The target is a MIP18 family-like domain-containing protein from Burkholderiales.

Target sequence: MNESRAAAFARIPYEGPPEWREPVLNALARVVDPEIALTIVDVGLVYGVRLQDRIAAILLTTTSAACPLADSIADDVESELMQVLPAGWAVDLELTWTPEWTPERMSPAARKFMGW

Starting binder sequence: QKYVNPPSPENRAINFENVLDQARRRAARRGRTLTAADRAEVLREFHANYDRFIAHNFELLPDGRLLRREEPLR

Predicted structure:
């Protein structure tokens, strides 16, 4: 279990205090992409994480720019992160499609689960 | 590669459980539990969203396989 999660986490750039890396990435791994129904970590939607100056900055994408559910994912990310971050921290989400998401961004375990 | 199999019914059922679990967590943060009507709506939305994702990114071949699109639909 932890090995496949660790592999997915290793693909996410992280800048910040090392003691906060796993709690933050675990929180992100609780967020489900409603289109694929896998976690956003496993789908490869998290392009980067930076914790600095009491801001958790998350660089996020969706599987297409036409995704109507981007706001729902963003709300879930904020909700999950606020449960683990210290008091006084804020979440700053940025949506980007550069680079464009492709199925290669899915974790190997997620692709195997999909039968791909 | 370019060709993949559609998700099995077992994998699709697990995918639905993930979405349902997220819906339960949202409700619990508001002090609520999901009703049967809520579950039915989650199921309906799941199928619509999943089918849209497949159609946007794949072409269904006559033999039942999915061909990954090289360019997403506009």
């Amino acid at each position: 279990m932890n090995e496949s999660r660790a592999a997915a986490f290793a693909r996410i750039p992280y800048e910040g205090p090392p003691e906060w890396r796993e709690p933050v990435l675990n929180a992100l791994a609780r967020v489900v992409d409603p289109e694929i129904a896998l976690t956003i970590v496993d789908v490869g939607l998290v392009y980067g994480v930076r914790l600095q100056d009491r801001i958790a900055a998350i660089l996020l994408t969706t599987t297409s720019a036409a995704c109507p559910l981007a706001d729902s994912i963003a709300d879930d990310v904020e909700s999950e992160l606020m449960q683990v971050l210290p008091a006084g921290w804020a979440v700053d989400l940025e949506l980007t499609w550069t680079p464009e998401w492709t199925p290669e961004r899915m974790s190997p375990a997620a692709r195997k689960f999909m039968g791909w | 590669q370019k060709y993949v199999n559609p998700p099995s019914p077992e994998n699709r059922a697990i995918n639905f459980e993930n979405v349902l679990d997220q819906a339960r967590r949202r409700a619990a943060r508001r002090g609520r539990t999901l009703t049967a009507a809520d579950r039915a709506e989650v199921l309906r939305e799941f199928h619509a969203n999943y089918d849209r994702f497949i159609a946007h990114n794949f072409e269904l071949l006559p033999d039942g396989r999915l061909l990954r699109r090289e360019e997403p639909l506009r």

All structures and outcomes here are computed predictions, untested by experiment.

The first candidate changes R to P at position 52, in the binder's second helix. The starting design, our incumbent, cannot be placed reliably on the target, so R52 has no assignable partners. Predicted engagement of the target wanes. The variant cannot be placed either, but proline lacks a backbone NH and may disrupt the helix.

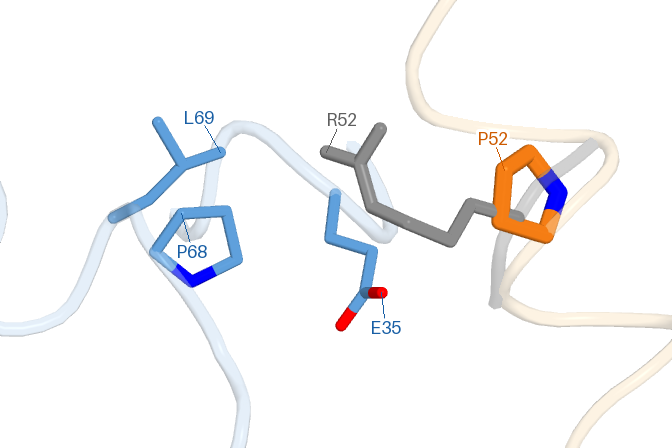
R to P at position 52, with the old side chain gray, the new one orange, and target residues E35, P68 and L69 blue. Throughout, dashed lines are the polar contacts of just the one model drawn; the description keeps to bonds found in a majority of the models.

Next comes N to I at position 49, in the same helix, where the asparagine's partners are also unknown. In terms of predicted binding, this is a step backward from the incumbent. A polar amide has become a branched hydrocarbon, but there are no dependable contacts to explain the loss.

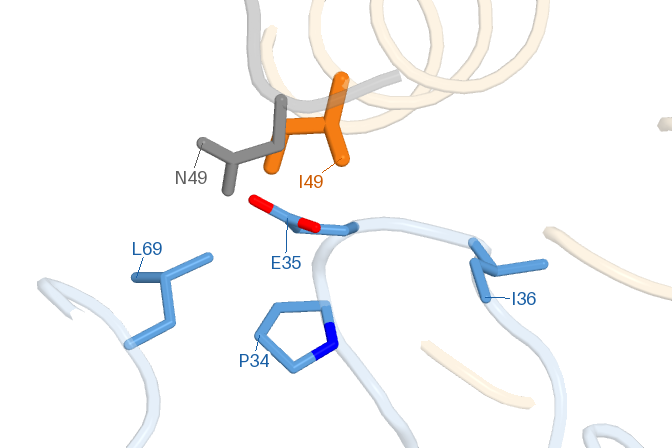
N to I at position 49, with target residues P34, E35, I36 and L69.

In the first helix, N to V at position 15 replaces another asparagine with undefined contacts. The modelled grip neither tightens nor loosens, and the incumbent stays. Placement remains uncertain, so a small hydrophobic group here seems insufficient to anchor the binder.

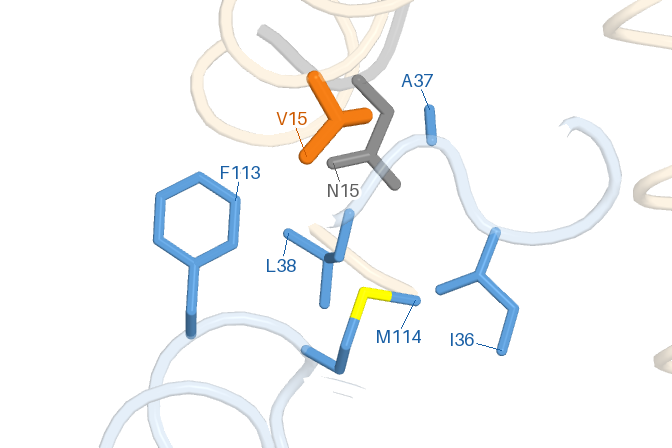
N to V at position 15, with target residues A37, L38, F113 and M114.

The next candidate pairs R to A at position 25, in the first helix, with N to S at position 57, in the second. Neither original residue has established partners. Should both substitutions be made, recognition of the target is expected to deteriorate. Both side chains shrink, no clear binding mode emerges, and the blame cannot be apportioned.

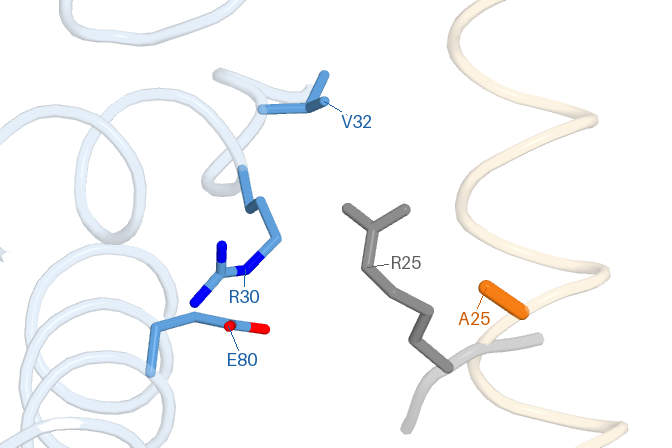
R to A at position 25, with target residues R30, V32 and E80.

I to F at position 54 enlarges a second-helix residue whose contacts are unresolved. Computed engagement persists essentially unchanged, and the isoleucine stays. The aromatic ring does not settle where the binder sits.

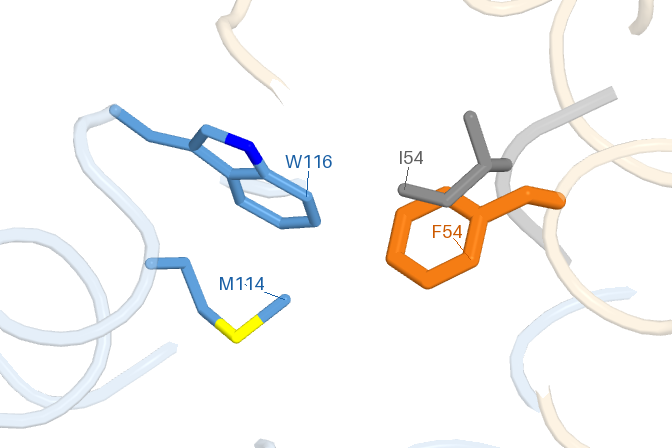
I to F at position 54, with target residues M114 and W116.

R to E at position 25 reverses the charge of an arginine that still has no identifiable partner. For predicted binding, this is a step back from the incumbent. The position may prefer a positive charge, though the complex is too uncertain to show why.

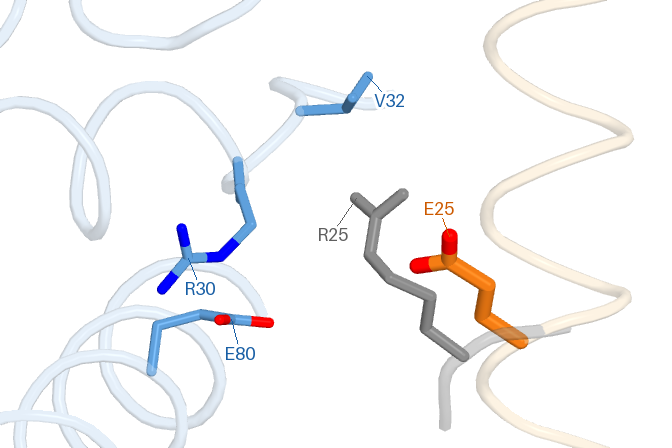
R to E at position 25, with target residues R30, V32 and E80.

Still on the starting design, N to L at position 15 and N to W at position 57 replace an asparagine of unknown contacts in each helix. The predicted grip tightens greatly, and this candidate becomes the incumbent. The binder now has a defined seat: its L15 rests against target A37, L38, F113 and M114, and its W57 against target W101, T102 and P103. Covering two largely nonpolar patches probably fixes its orientation. Leucine reaches farther than the valine tried earlier and suits a helix better, but neither substitution is tested alone, so the credit belongs to the pair.

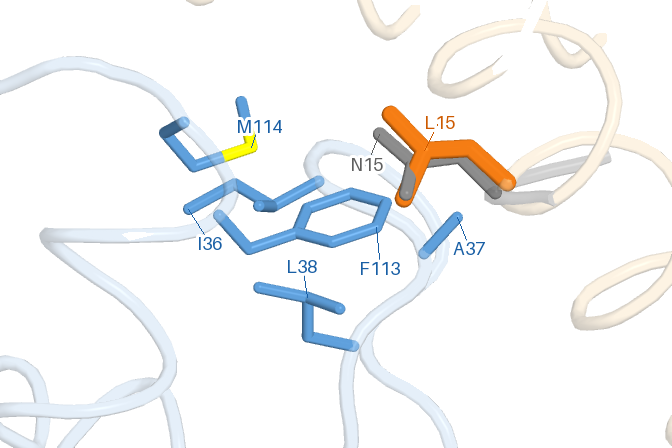
N to L at position 15, with target residues A37, L38, F113 and M114.

I to M at position 14 alters a first-helix residue that leans on target F113. With this substitution, recognition is expected to continue much as before, and the incumbent stands. Methionine meets the same ring, suggesting that either hydrophobic side chain serves.

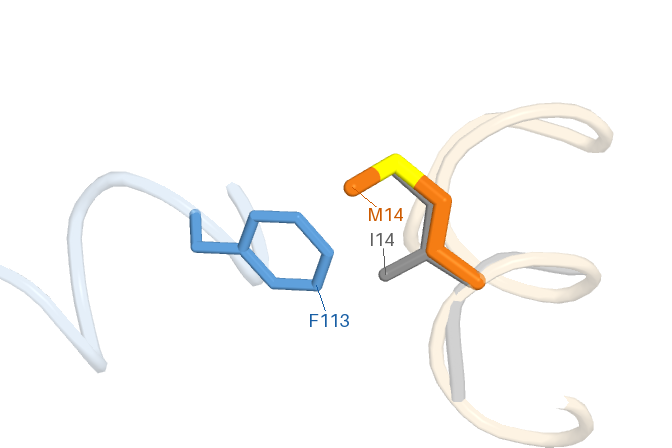
I to M at position 14, with target residue F113.

R to M at position 25 replaces an arginine that now forms a salt bridge with target E80 and a hydrogen bond to the backbone of target R30. Modelled engagement wanes. Methionine only grazes E80, while binder R29 and H56 lose their packing against target S79 and S64, respectively. Arginine's charge and hydrogen-bond donors probably matter, which also fits the alanine and glutamate candidates.

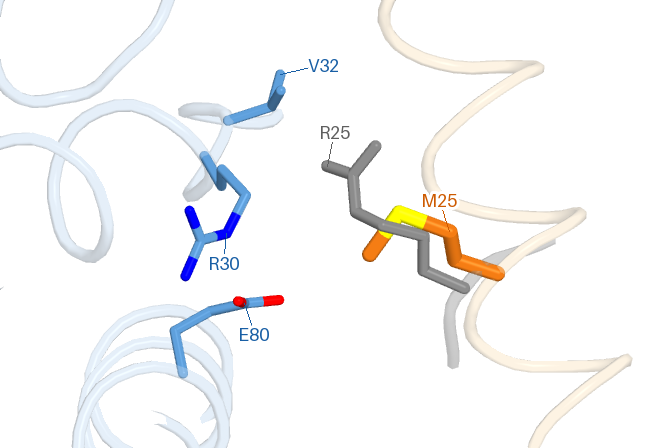
R to M at position 25, with target residues R30, V32 and E80.

F to Y at position 46 adds a hydroxyl to a second-helix ring lying against target A37. In terms of predicted binding, this improves on the incumbent and is carried forward. Tyrosine keeps the A37 contact, and elsewhere binder R29 gains a hydrogen bond to target S79. The benefit may be indirect, since the local contacts do not explain it.

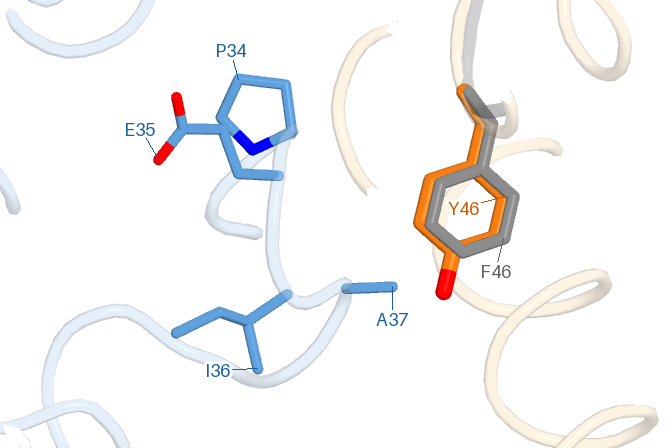
F to Y at position 46, with target residues P34, E35, I36 and A37.

Farther along that helix, F to H at position 53 changes a ring nestled among target E35, I36, T63, W101 and W116. The computed grip loosens sharply. Histidine touches the same residues, though the bond from binder R29 to target S79 disappears. A smaller, more polar ring probably suits this partly aromatic pocket poorly: having the same neighbours does not guarantee equally favorable interactions.

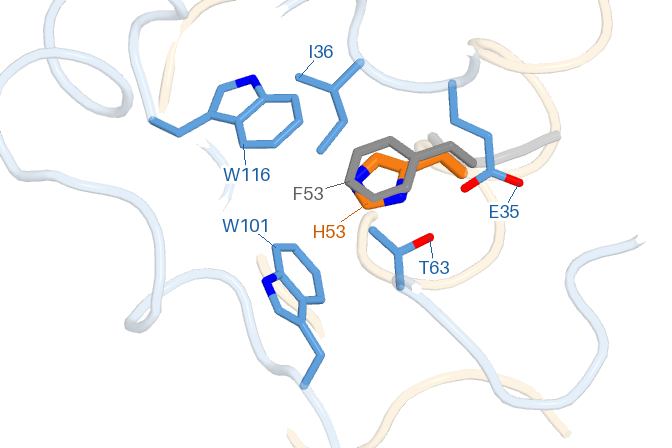
F to H at position 53, with target residues E35, I36, T63, W101 and W116.

Another candidate combines P to F at position 7 with Q to K at position 22. Binder P7, in a loop, touches target M114, while Q22, in the first helix, touches target V32 and hydrogen-bonds to D76. Should both be made, recognition is predicted to deteriorate severely. F7 finds no lasting partner, whereas K22 contacts target V32 and P34, hydrogen-bonds to S72 and forms a salt bridge with D76. Binder N18 gains packing against target A37, but binder R52 loses its salt bridge to target E35. Losing proline's contact and rigidity may outweigh the gains, although the two substitutions cannot be judged separately.

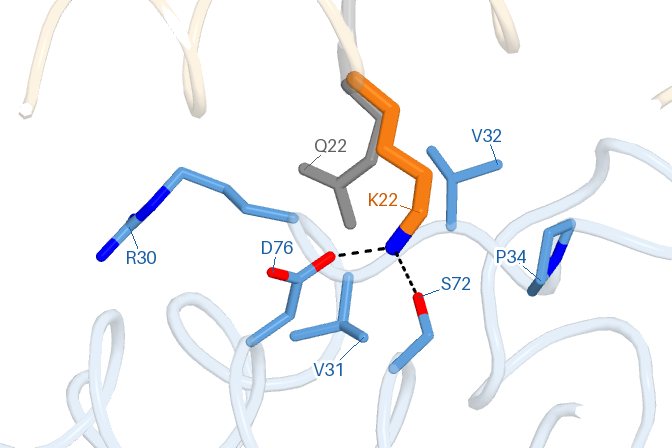
Q to K at position 22, with target residues V32, P34, S72 and D76.

N to M at position 18 replaces a first-helix amide that touches target V32 and hydrogen-bonds to the backbone of target A37. Predicted engagement falls steeply. Methionine lies against target V32 and L38 but loses the hydrogen bond, and the added nonpolar contact apparently cannot compensate.

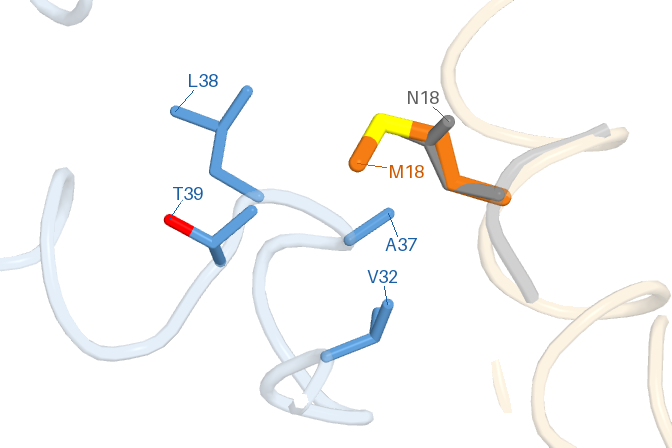
N to M at position 18, with target residues V32, A37 and L38.

Y to F at position 50 removes the hydroxyl from a second-helix residue that just brushes target E35, M114 and W116. For modelled binding, this is neither a gain nor a loss, so tyrosine stays. Phenylalanine settles against M114, and the hydroxyl appears to matter little.

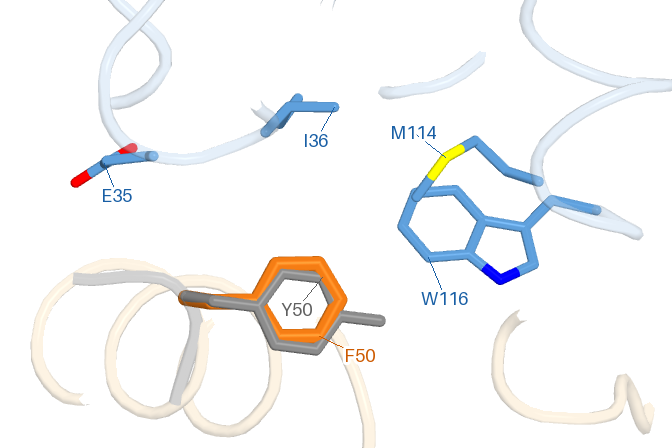
Y to F at position 50, with target residues E35, M114 and W116.

H to R at position 56 changes a second-helix residue in contact with target S64. The predicted grip tightens, making this the incumbent. Arginine also meets S64, while binder R52 loses its contact with target P68. These contacts offer no clear reason for the gain.

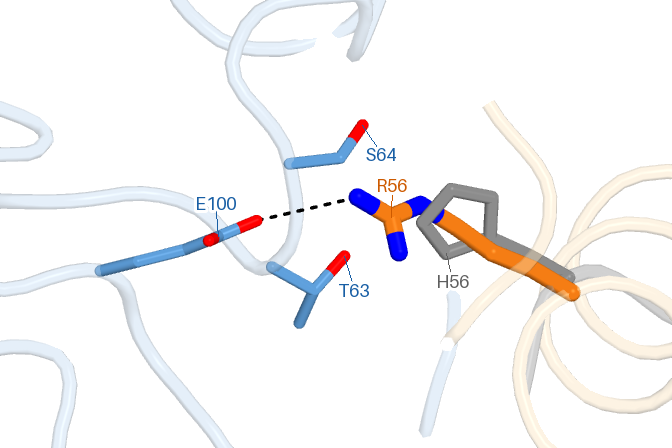
H to R at position 56, with target residues T63, S64 and E100.

F to N at position 58, in the binder's first strand, replaces a ring that rests on target W116. Should it be made, recognition is expected to deteriorate greatly. Asparagine makes no consistent target contact. Binder W57 and L67 pick up W116, binder N49 shifts from target L69 to P34, and binder F53 loses target T63 and W101. The ring at position 58 thus seems both to cover W116 and to help keep F53 seated.

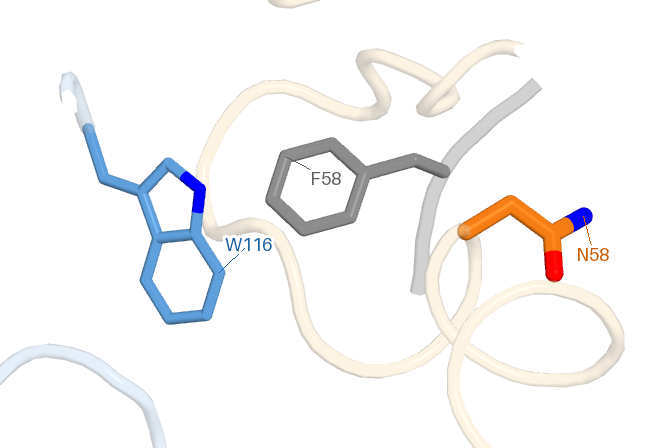
F to N at position 58, with target residue W116.

The best design overall carries N to L at position 15, F to Y at position 46, H to R at position 56 and N to W at position 57. It is predicted to bind far better than the start, with a confidently modelled interface.

Final binder sequence: QKYVNPPSPENRAILFENVLDQARRRAARRGRTLTAADRAEVLREYHANYDRFIARWFELLPDGRLLRREEPLR

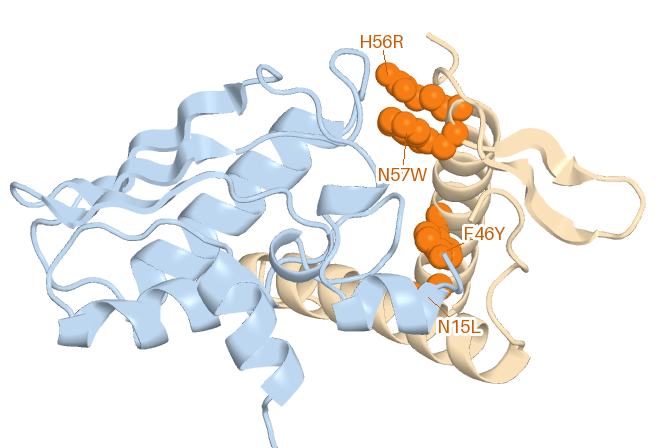
The final complex, with the target pale blue, the binder pale orange and the side chains that differ from the start as orange spheres.

Against this target, the predictions favor substantial hydrophobic side chains supported by specific polar contacts. Binder L15 covers target A37, L38, F113 and M114, and W57, introduced with it, covers target W101 through P103. Phenylalanine is favored at binder position 53, among target I36, W101 and W116, and at position 58, against W116.

On the first helix, the predictions favor asparagine at position 18 to bond with the target's A37 backbone, and arginine at 25 to pair with target E80. Binder Q22, R26 and R29 also engage target D76, though their individual contributions are untested. Tyrosine at binder position 46 and arginine at 56 help for less evident reasons, while positions 14 and 50 tolerate conservative substitutions.

The changes to avoid are polar replacements for the rings at binder positions 53 and 58, methionine at 18, loss of the positive charge at 25, and phenylalanine at 7 combined with lysine at 22. Proline at 52 and isoleucine at 49 are also disfavored, at least in the starting design.